# Substitutions in an antibody Fv against a Mucispirillum FeoA-like protein

A loop proline, set between an isoleucine and a glycine, marked the site on the target, a ferrous iron transporter FeoA-like domain-containing protein from Mucispirillum. All changes in binding and all structures described here were computational predictions, not observations.

Target sequence: MKLSDAVANNTYIISSLSCDNHSDTLRISALGFIPGSKIKLLQSSPYKICVIGSGKIAISDNMADMINVEK

Starting Fv: VH: QVQLLESGAVLARPGTSVKISCKASGFNFLGYTLHWVKQRPGQGLEWIGGNFPGFGYTMYDPKFQGRVTITADTSTSTVFMELSSLRSEDTAVYYCARLGRGSFLYWGQGTLVTVSS VL: DIQMTQSPSSLSASVGDRVTITCKASQDIDGFLSWYQQKPEKAPKSLIYYADDLEDGVPSRFSGSGSGTDYTLTISSLQPEDFATYYCLQTWDLPRTFGGGTKVEIK

Structure prediction before any mutation:
Amino acid sequence: MKLSDAVANNTYIISSLSCDNHSDTLRISALGFIPGSKIKLLQSSPYKICVIGSGKIAISDNMADMINVEK
Amino acid sequence: QVQLLESGAVLARPGTSVKISCKASGFNFLGYTLHWVKQRPGQGLEWIGGNFPGFGYTMYDPKFQGRVTITADTSTSTVFMELSSLRSEDTAVYYCARLGRGSFLYWGQGTLVTVSS
Amino acid sequence: DIQMTQSPSSLSASVGDRVTITCKASQDIDGFLSWYQQKPEKAPKSLIYYADDLEDGVPSRFSGSGSGTDYTLTISSLQPEDFATYYCLQTWDLPRTFGGGTKVEIK
């Protein structure tokens, strides 16, 4: 499932990244979105707010479409 | 079609090093983690570690850390495992596998490493 | 490290039997458990992911269940091709850890 379709107040694990180019992969990974990482989705609208480790990251729907998660 | 093709069997002496490879095809190499799993003859499966080629991120089981090095070459879509200071208990089949949707769905054929004097 | 205690370590069964294999995790793994079948000299084959989701092409006689720390693989009517060794794997935390395996043999 894409992170863009995920439901708020749930914990997910990132399974893979589906980016069209390596620069997007590097940018998303540098924010902490690395396969195997646990994320908690706090808010899904109007933009996604995620907890990764101790950090809180806001991401767009376009970025969330590049991140595959599992529940 | 996803494929993981491992390098050929190795016969090595104690105290030396071995480096084995896993060439990936049929998927976005930069988007998935690739992992190494050990199986001694007649024994169970043991996770060694993994690599995320998209970011160069590597993870290890502490039991293997210090003797195992996992690397990737994005230009050839290949992941490597190097095991140093070989011992007899390192005699095993080493599988590469891709972790995806909650499982290791795709596996290499396995590489037999035999350590003998 | 999360310890995965798989039981039994081996069992003997006849074709048509219902077979149950269990894995117990040393802590809650929130359903992040997969099941594998392995035949001699072959790579493991994924059967089940997310505790109870069947991989494509896996026969419906295989099913998974469980939550928290306790997980079960069931084969509802054992077939000749099901004699193999079965492993569970947790992917909740690092290091990834397999159960010790269950060898299913012909009675």

Numbering runs sequentially along each chain, not by an antibody scheme. Binder residues carry the label VH or VL, and unlabelled residues belong to the target.

At the start, VH T33 and VH F52 lay against the proline, P35, while VH G31 paired its backbone with that of L17. VL F32 and VL W92 covered I13, and VL D93 formed a salt bridge with K38. This Fv was the first working design.

## VH F55S/G102T

VH F55S/G102T was predicted to be tolerated, but brought no gain and was not kept. VH F55 had covered L26, S29, A30 and I34, a patch that serine only grazed. VH T102 packed against I13 in place of the glycine's backbone hydrogen bond to E70. A loss at one position may have offset a gain at the other.

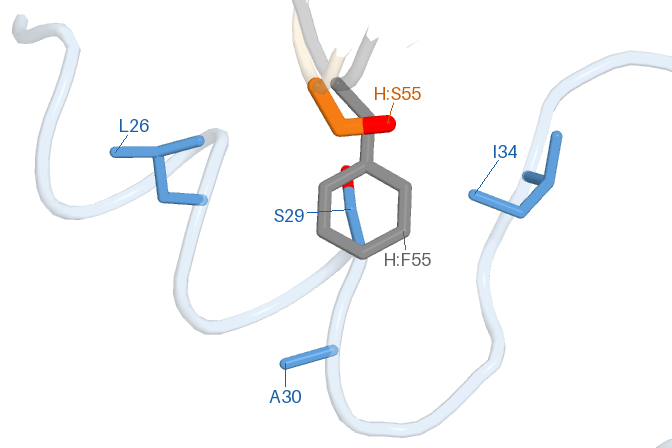
VH F55S beside L26, S29, A30 and I34, with the old side chain gray, the new one orange and target residues blue. These views use one predicted model apiece and draw its polar contacts as dashes; the description keeps to bonds found in a majority of the models.

## VH N28Y

VH N28Y ranked far lower than the working design. The asparagine had only brushed L17 and C19, and the variant could not be placed reliably on the target. Such light contacts did not explain the drop, though the ring may have been too bulky.

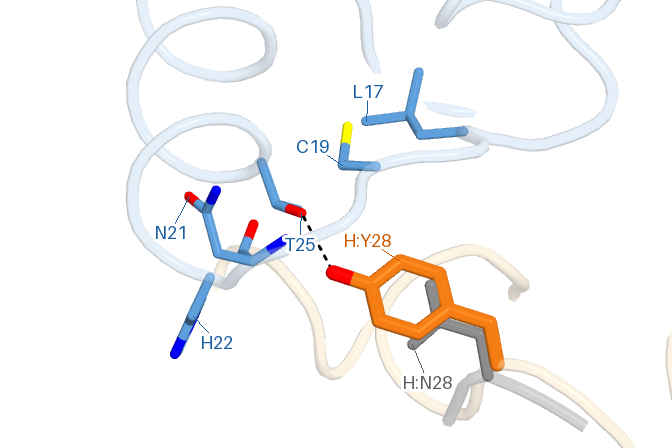
VH N28Y near L17, C19 and H22.

## VH L30I/G31K and VL R96Y

Combining VH L30I/G31K with VL R96Y was predicted to be highly damaging. Previously VH L30 had rested on H22, VH G31 had bonded to the L17 backbone, and VL R96 had skimmed G36. No dependable binding mode remained. Lysine may have crowded the backbone pairing, but its effect was not isolated.

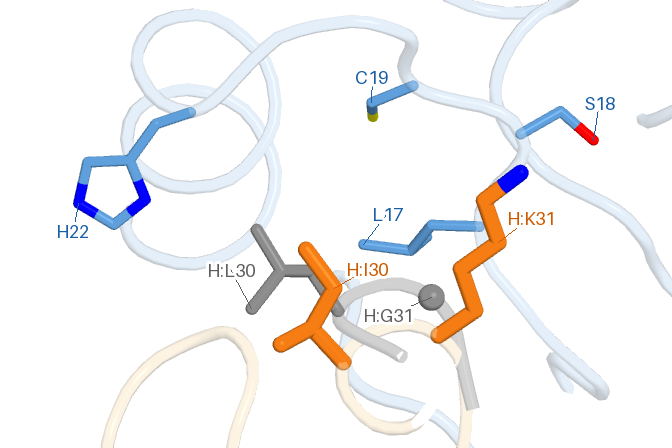
VH L30I/G31K with L17, S18, C19 and H22.

## VH G54A and VL R96L

The variant with VH G54A and VL R96L underperformed badly in silico, and its position on the target was uncertain. The backbone of VH G54 had hydrogen-bonded to H22. Glycine permits turns that alanine strains, which could account for the result, as could the loss of the arginine near G36.

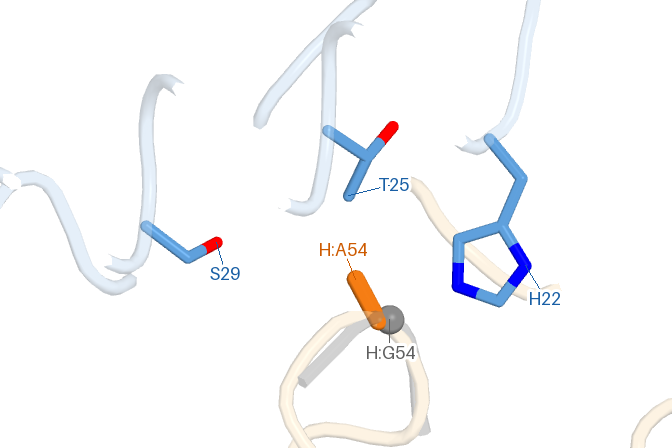
VH G54A laid onto the earlier design's pose, beside H22, T25 and S29.

## VH L99F

VH L99F left the ranking about level and was not adopted. Leucine had scarcely reached S15, whereas phenylalanine packed against I13 and G36, and VL R96 gained a hydrogen bond to the G36 backbone. However, VL W92 left I13 and VL Y50 lost its bond to E70, so the changes may have cancelled.

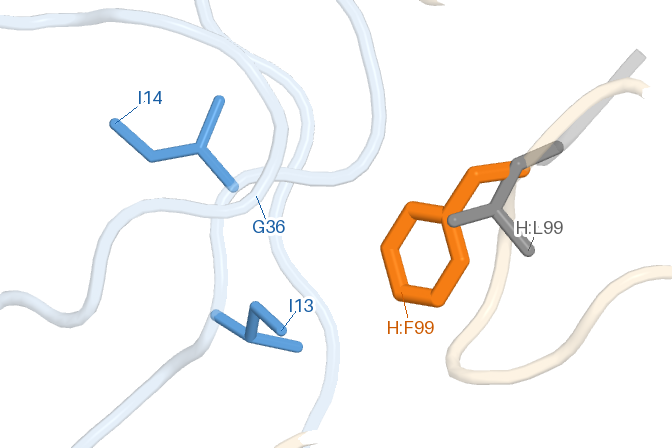
VH L99F with I13, I14 and G36.

## VH G31F and VL W92Q/R96H

With VH G31F and VL W92Q/R96H, the modelled interaction got much weaker, and no trustworthy complex emerged. The variant put a ring at the backbone pairing with L17, removed the tryptophan lying on I13 and K38, and replaced the arginine near G36. Any of these could have contributed.

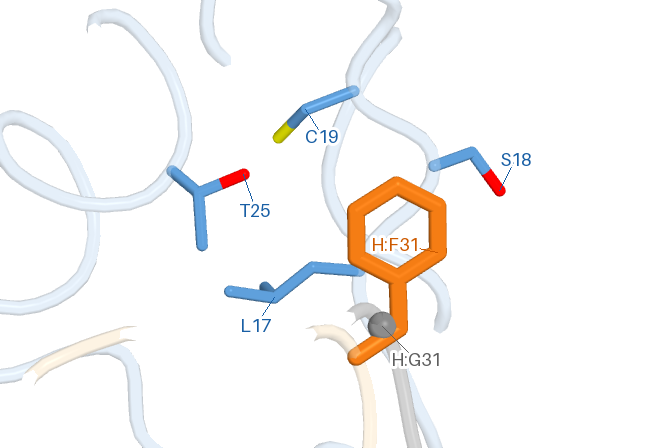
VH G31F near L17, S18, C19 and T25.

## VH L99F/G102T and VL D53R

VH L99F/G102T with VL D53R outperformed the working design in silico and replaced it. VH F99 again reached I13 and G36, while VH T102 exchanged the glycine's bond to E70 for packing against I13, E70 and K71. VL R53 hydrogen-bonded to the K71 backbone, where aspartate had made no lasting contact. VL Y50 lost E70, and VL W92 shifted from I13 to T11.

Arginine plausibly suited the acidic surroundings of E70 and the chain end better than aspartate. Both VH substitutions had appeared in neutral variants, so the gain could have come from VL D53R or from the combination.

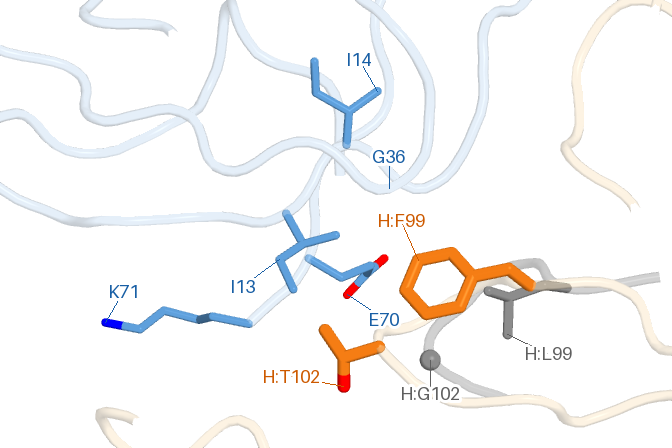
VH L99F/G102T with I13, G36, E70 and K71.

## VL T91L/L94K

VL T91L/L94K was predicted to be advantageous and was carried forward. VL L91 only grazed I13, as threonine had, and VL K94 just reached G36 and S37, where leucine had lacked a steady partner. These marginal contacts did not explain the gain.

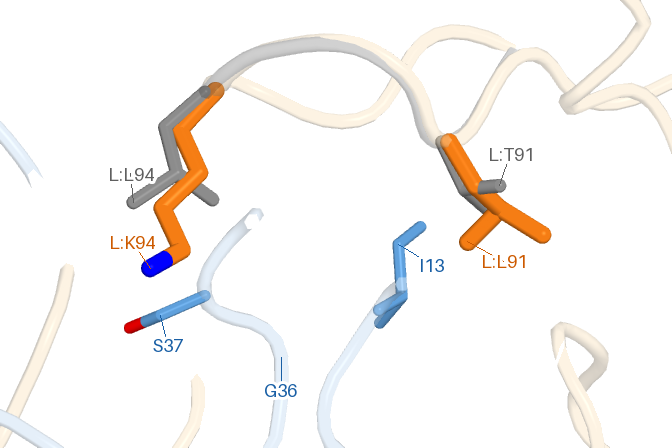
VL T91L/L94K near I13, G36 and S37.

## VH T33F and VL D30Y

The pairing of VH T33F with VL D30Y was far inferior by the score. VH F33 kept the threonine's contact with P35 and added I34, but VH F55 lost I34 and VH F99 lost I13, suggesting that the ring displaced its neighbours. VL Y30 gave up the aspartate's faint contact with T11.

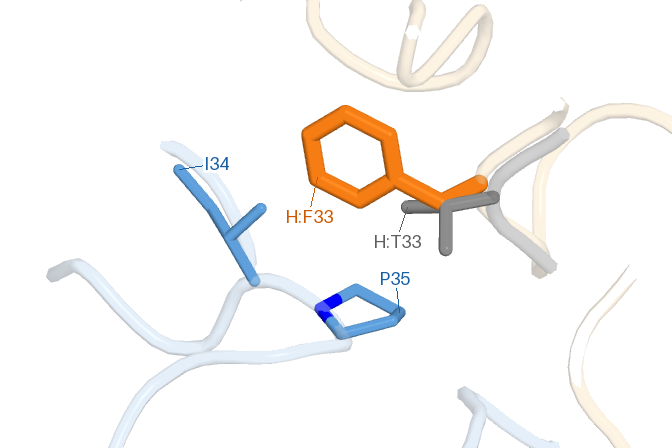
VH T33F against I34 and P35.

## VH G31S/F52V

VH G31S/F52V ranked much lower. Serine preserved the backbone pairing with L17 and added a hydrogen bond there. VH F52 had spanned L17, T25, I34 and P35, whereas valine reached only I34. Lost hydrophobic coverage seemed the likelier cause, although a cost from serine could not be excluded.

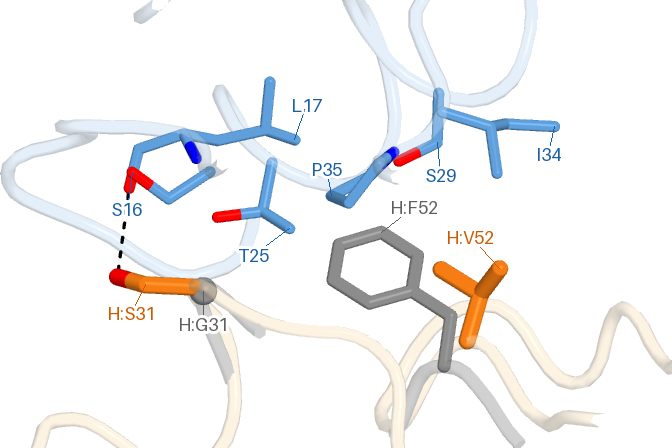
VH G31S/F52V with L17, T25, I34 and P35.

## VL E55Q

VL E55Q strengthened the modelled interaction and joined the working design. Neither side chain held a contact with the target, and VL W92 lost its packing with T11, so the contacts offered no explanation. Removing a negative charge from CDR-L2, the loop facing E70, may have eased longer-range repulsion.

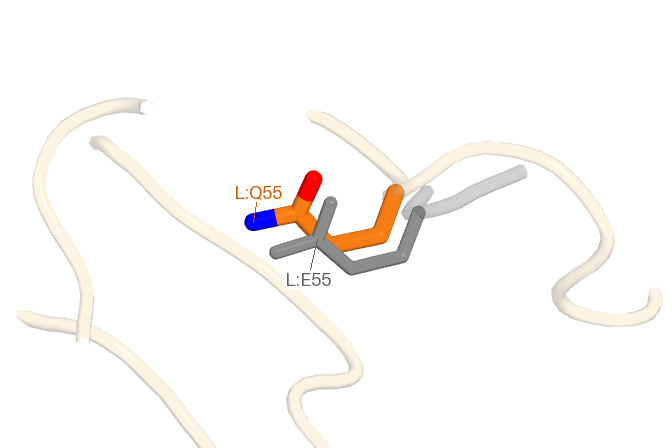
VL E55Q, with no target residue close enough to be drawn.

## VH Y32L/F52H and VL W92Q

VH Y32L/F52H with VL W92Q underperformed by a wide margin in silico. VH L32 still touched S16, and VL Q92 still packed and bonded with K38. VH H52 retained I34 and P35 and hydrogen-bonded to S29, but lost L17 and T25. Polar contacts apparently did not make up for the aromatic surface removed across these positions.

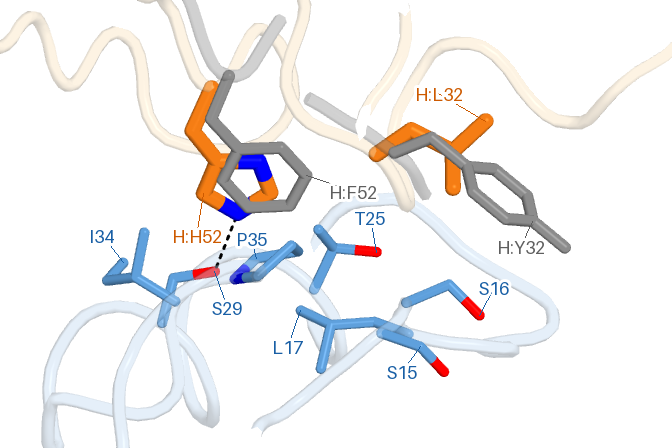
VH Y32L/F52H with S16, L17, T25, S29, I34 and P35.

## VH T33Q/F52Y and VL R96H

The prediction for VH T33Q/F52Y with VL R96H was severely damaging, and no reliable arrangement was found. Both VH residues had packed against P35, and their larger, more polar replacements may have fitted it poorly. The arginine that bonded to the G36 backbone was also gone.

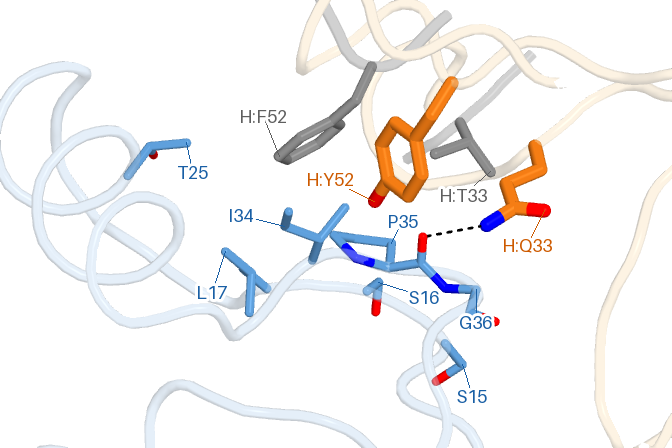
VH T33Q/F52Y near L17, I34, P35 and G36.

## VH Y57Q

VH Y57Q was equivalent by the score, and tyrosine stayed. Glutamine lay against I34 as the ring had, suggesting that this contact did not require an aromatic side chain.

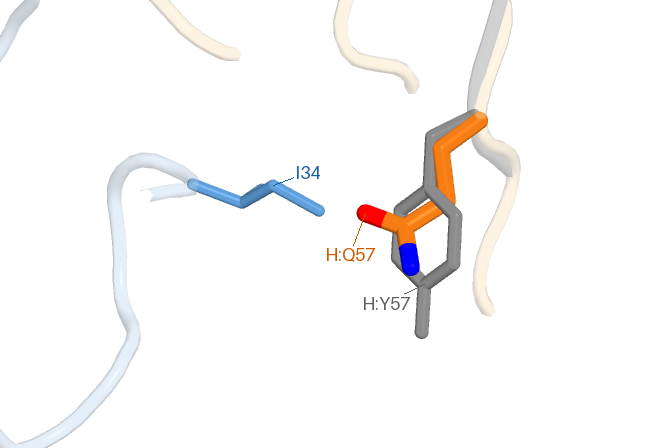
VH Y57Q beside I34.

## VL Y50E

The modelled interaction got weaker with VL Y50E. Glutamate kept the tyrosine's packing against K71 but brought a negative charge close to E70, and VH T102 lost its packing with K71. Repulsion between the carboxylates was the probable cause.

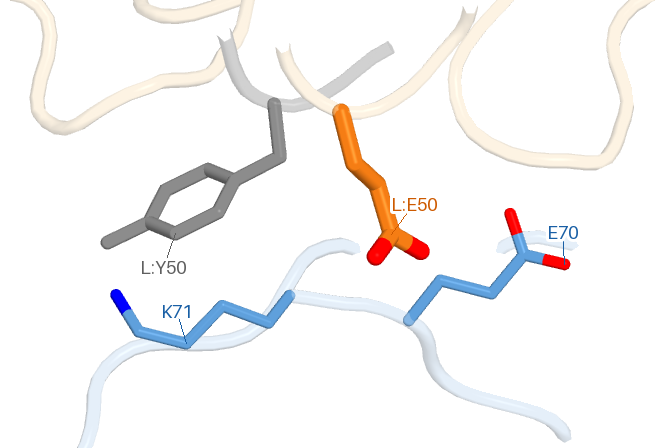
VL Y50E with E70 and K71.

## VH G54E/F99Y and VL L91V

VH G54E/F99Y with VL L91V ranked far lower and yielded no credible placement. The variant replaced the glycine bonded to H22, added a hydroxyl to the ring on I13, S15 and G36, and shortened a side chain at the edge of I13. A need for glycine at VH 54 would fit both this and the alanine variant, though neither tested it alone.

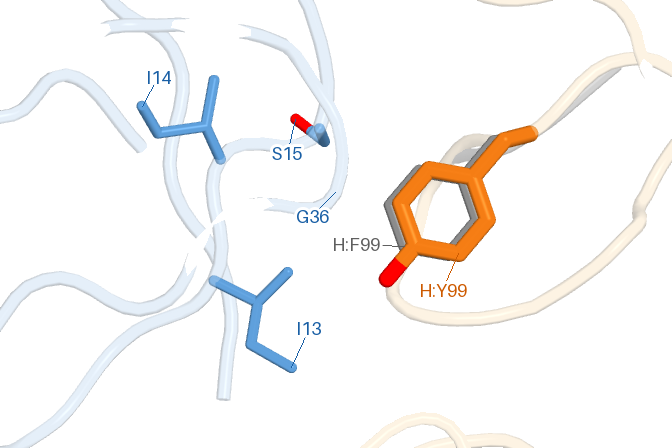
VH F99Y near I13, I14, S15 and G36.

## VH Y32H and VL F32L/L91M

VH Y32H with VL F32L/L91M was inferior by the score. VH H32 kept S16, while VL M91 lost the slight contact with I13. VL F32 had stretched across T11, Y12, I13 and K71, but leucine held only I13. This smaller footprint may have outweighed a new salt bridge between VL R53 and E70.

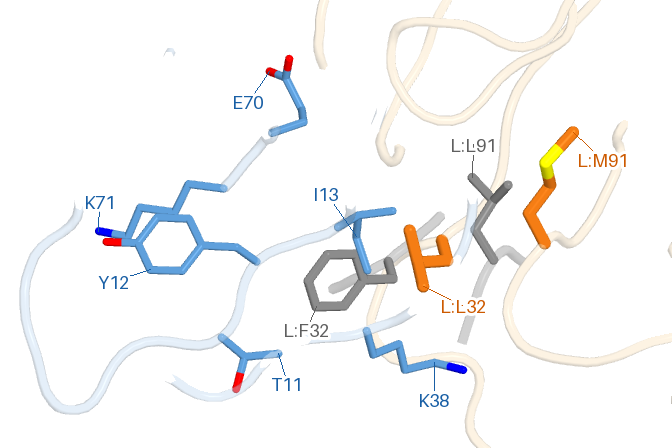
VL F32L/L91M with T11, Y12, I13 and K71.

## VL R53Y

VL R53Y underperformed in silico. By this stage the arginine only brushed K71, and tyrosine made no stable contact. With so little packing at stake, the loss of positive charge near E70 was a plausible explanation.

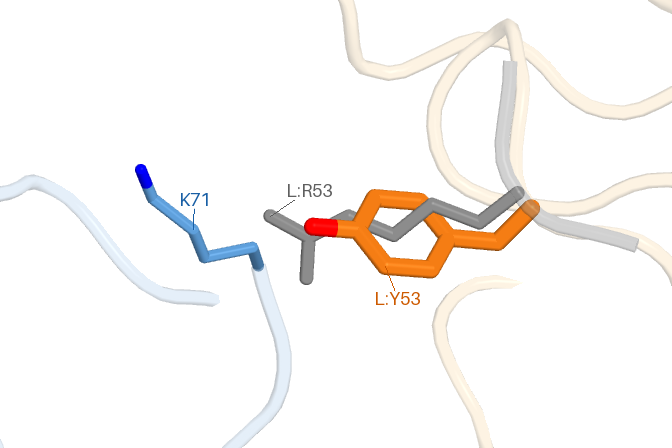
VL R53Y near K71.

## The final design

The best design carried VH L99F/G102T and VL D53R/E55Q/T91L/L94K. It ranked far higher than the start, and its interface was predicted with confidence.

Final Fv: VH: QVQLLESGAVLARPGTSVKISCKASGFNFLGYTLHWVKQRPGQGLEWIGGNFPGFGYTMYDPKFQGRVTITADTSTSTVFMELSSLRSEDTAVYYCARFGRTSFLYWGQGTLVTVSS VL: DIQMTQSPSSLSASVGDRVTITCKASQDIDGFLSWYQQKPEKAPKSLIYYADRLQDGVPSRFSGSGSGTDYTLTISSLQPEDFATYYCLQLWDKPRTFGGGTKVEIK

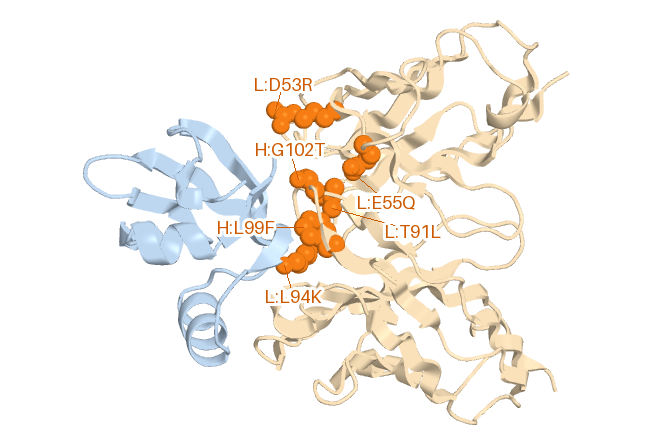
The final complex, with the target pale blue, the binder pale orange and side chains that differ from the start as orange spheres.

## What the target wants from a binder

The predictions favored broad hydrophobic rings on the target's nonpolar patches: VH F52 across L17, T25, I34 and P35, and VH F99 and VL F32 around I13. Beside them, VH T102 packed against I13 and bonded to the K71 backbone, VL W92 held K38, and VL R96 bonded to the G36 backbone. VH 57 was more permissive and accepted glutamine.

Small residues were favored at VH G31, VH T33 and VH G54. Every variant that enlarged one of these, or replaced VH F52, VL W92 or VL R96, ranked far lower, although always with other substitutions present.

Single substitutions gave the clearest guidance. The predictions disfavored tyrosine at VH 28 and acidic residues at VL 50 and VL 55, and preferred arginine to tyrosine at VL 53, pointing to a neutral or positive CDR-L2 opposite E70.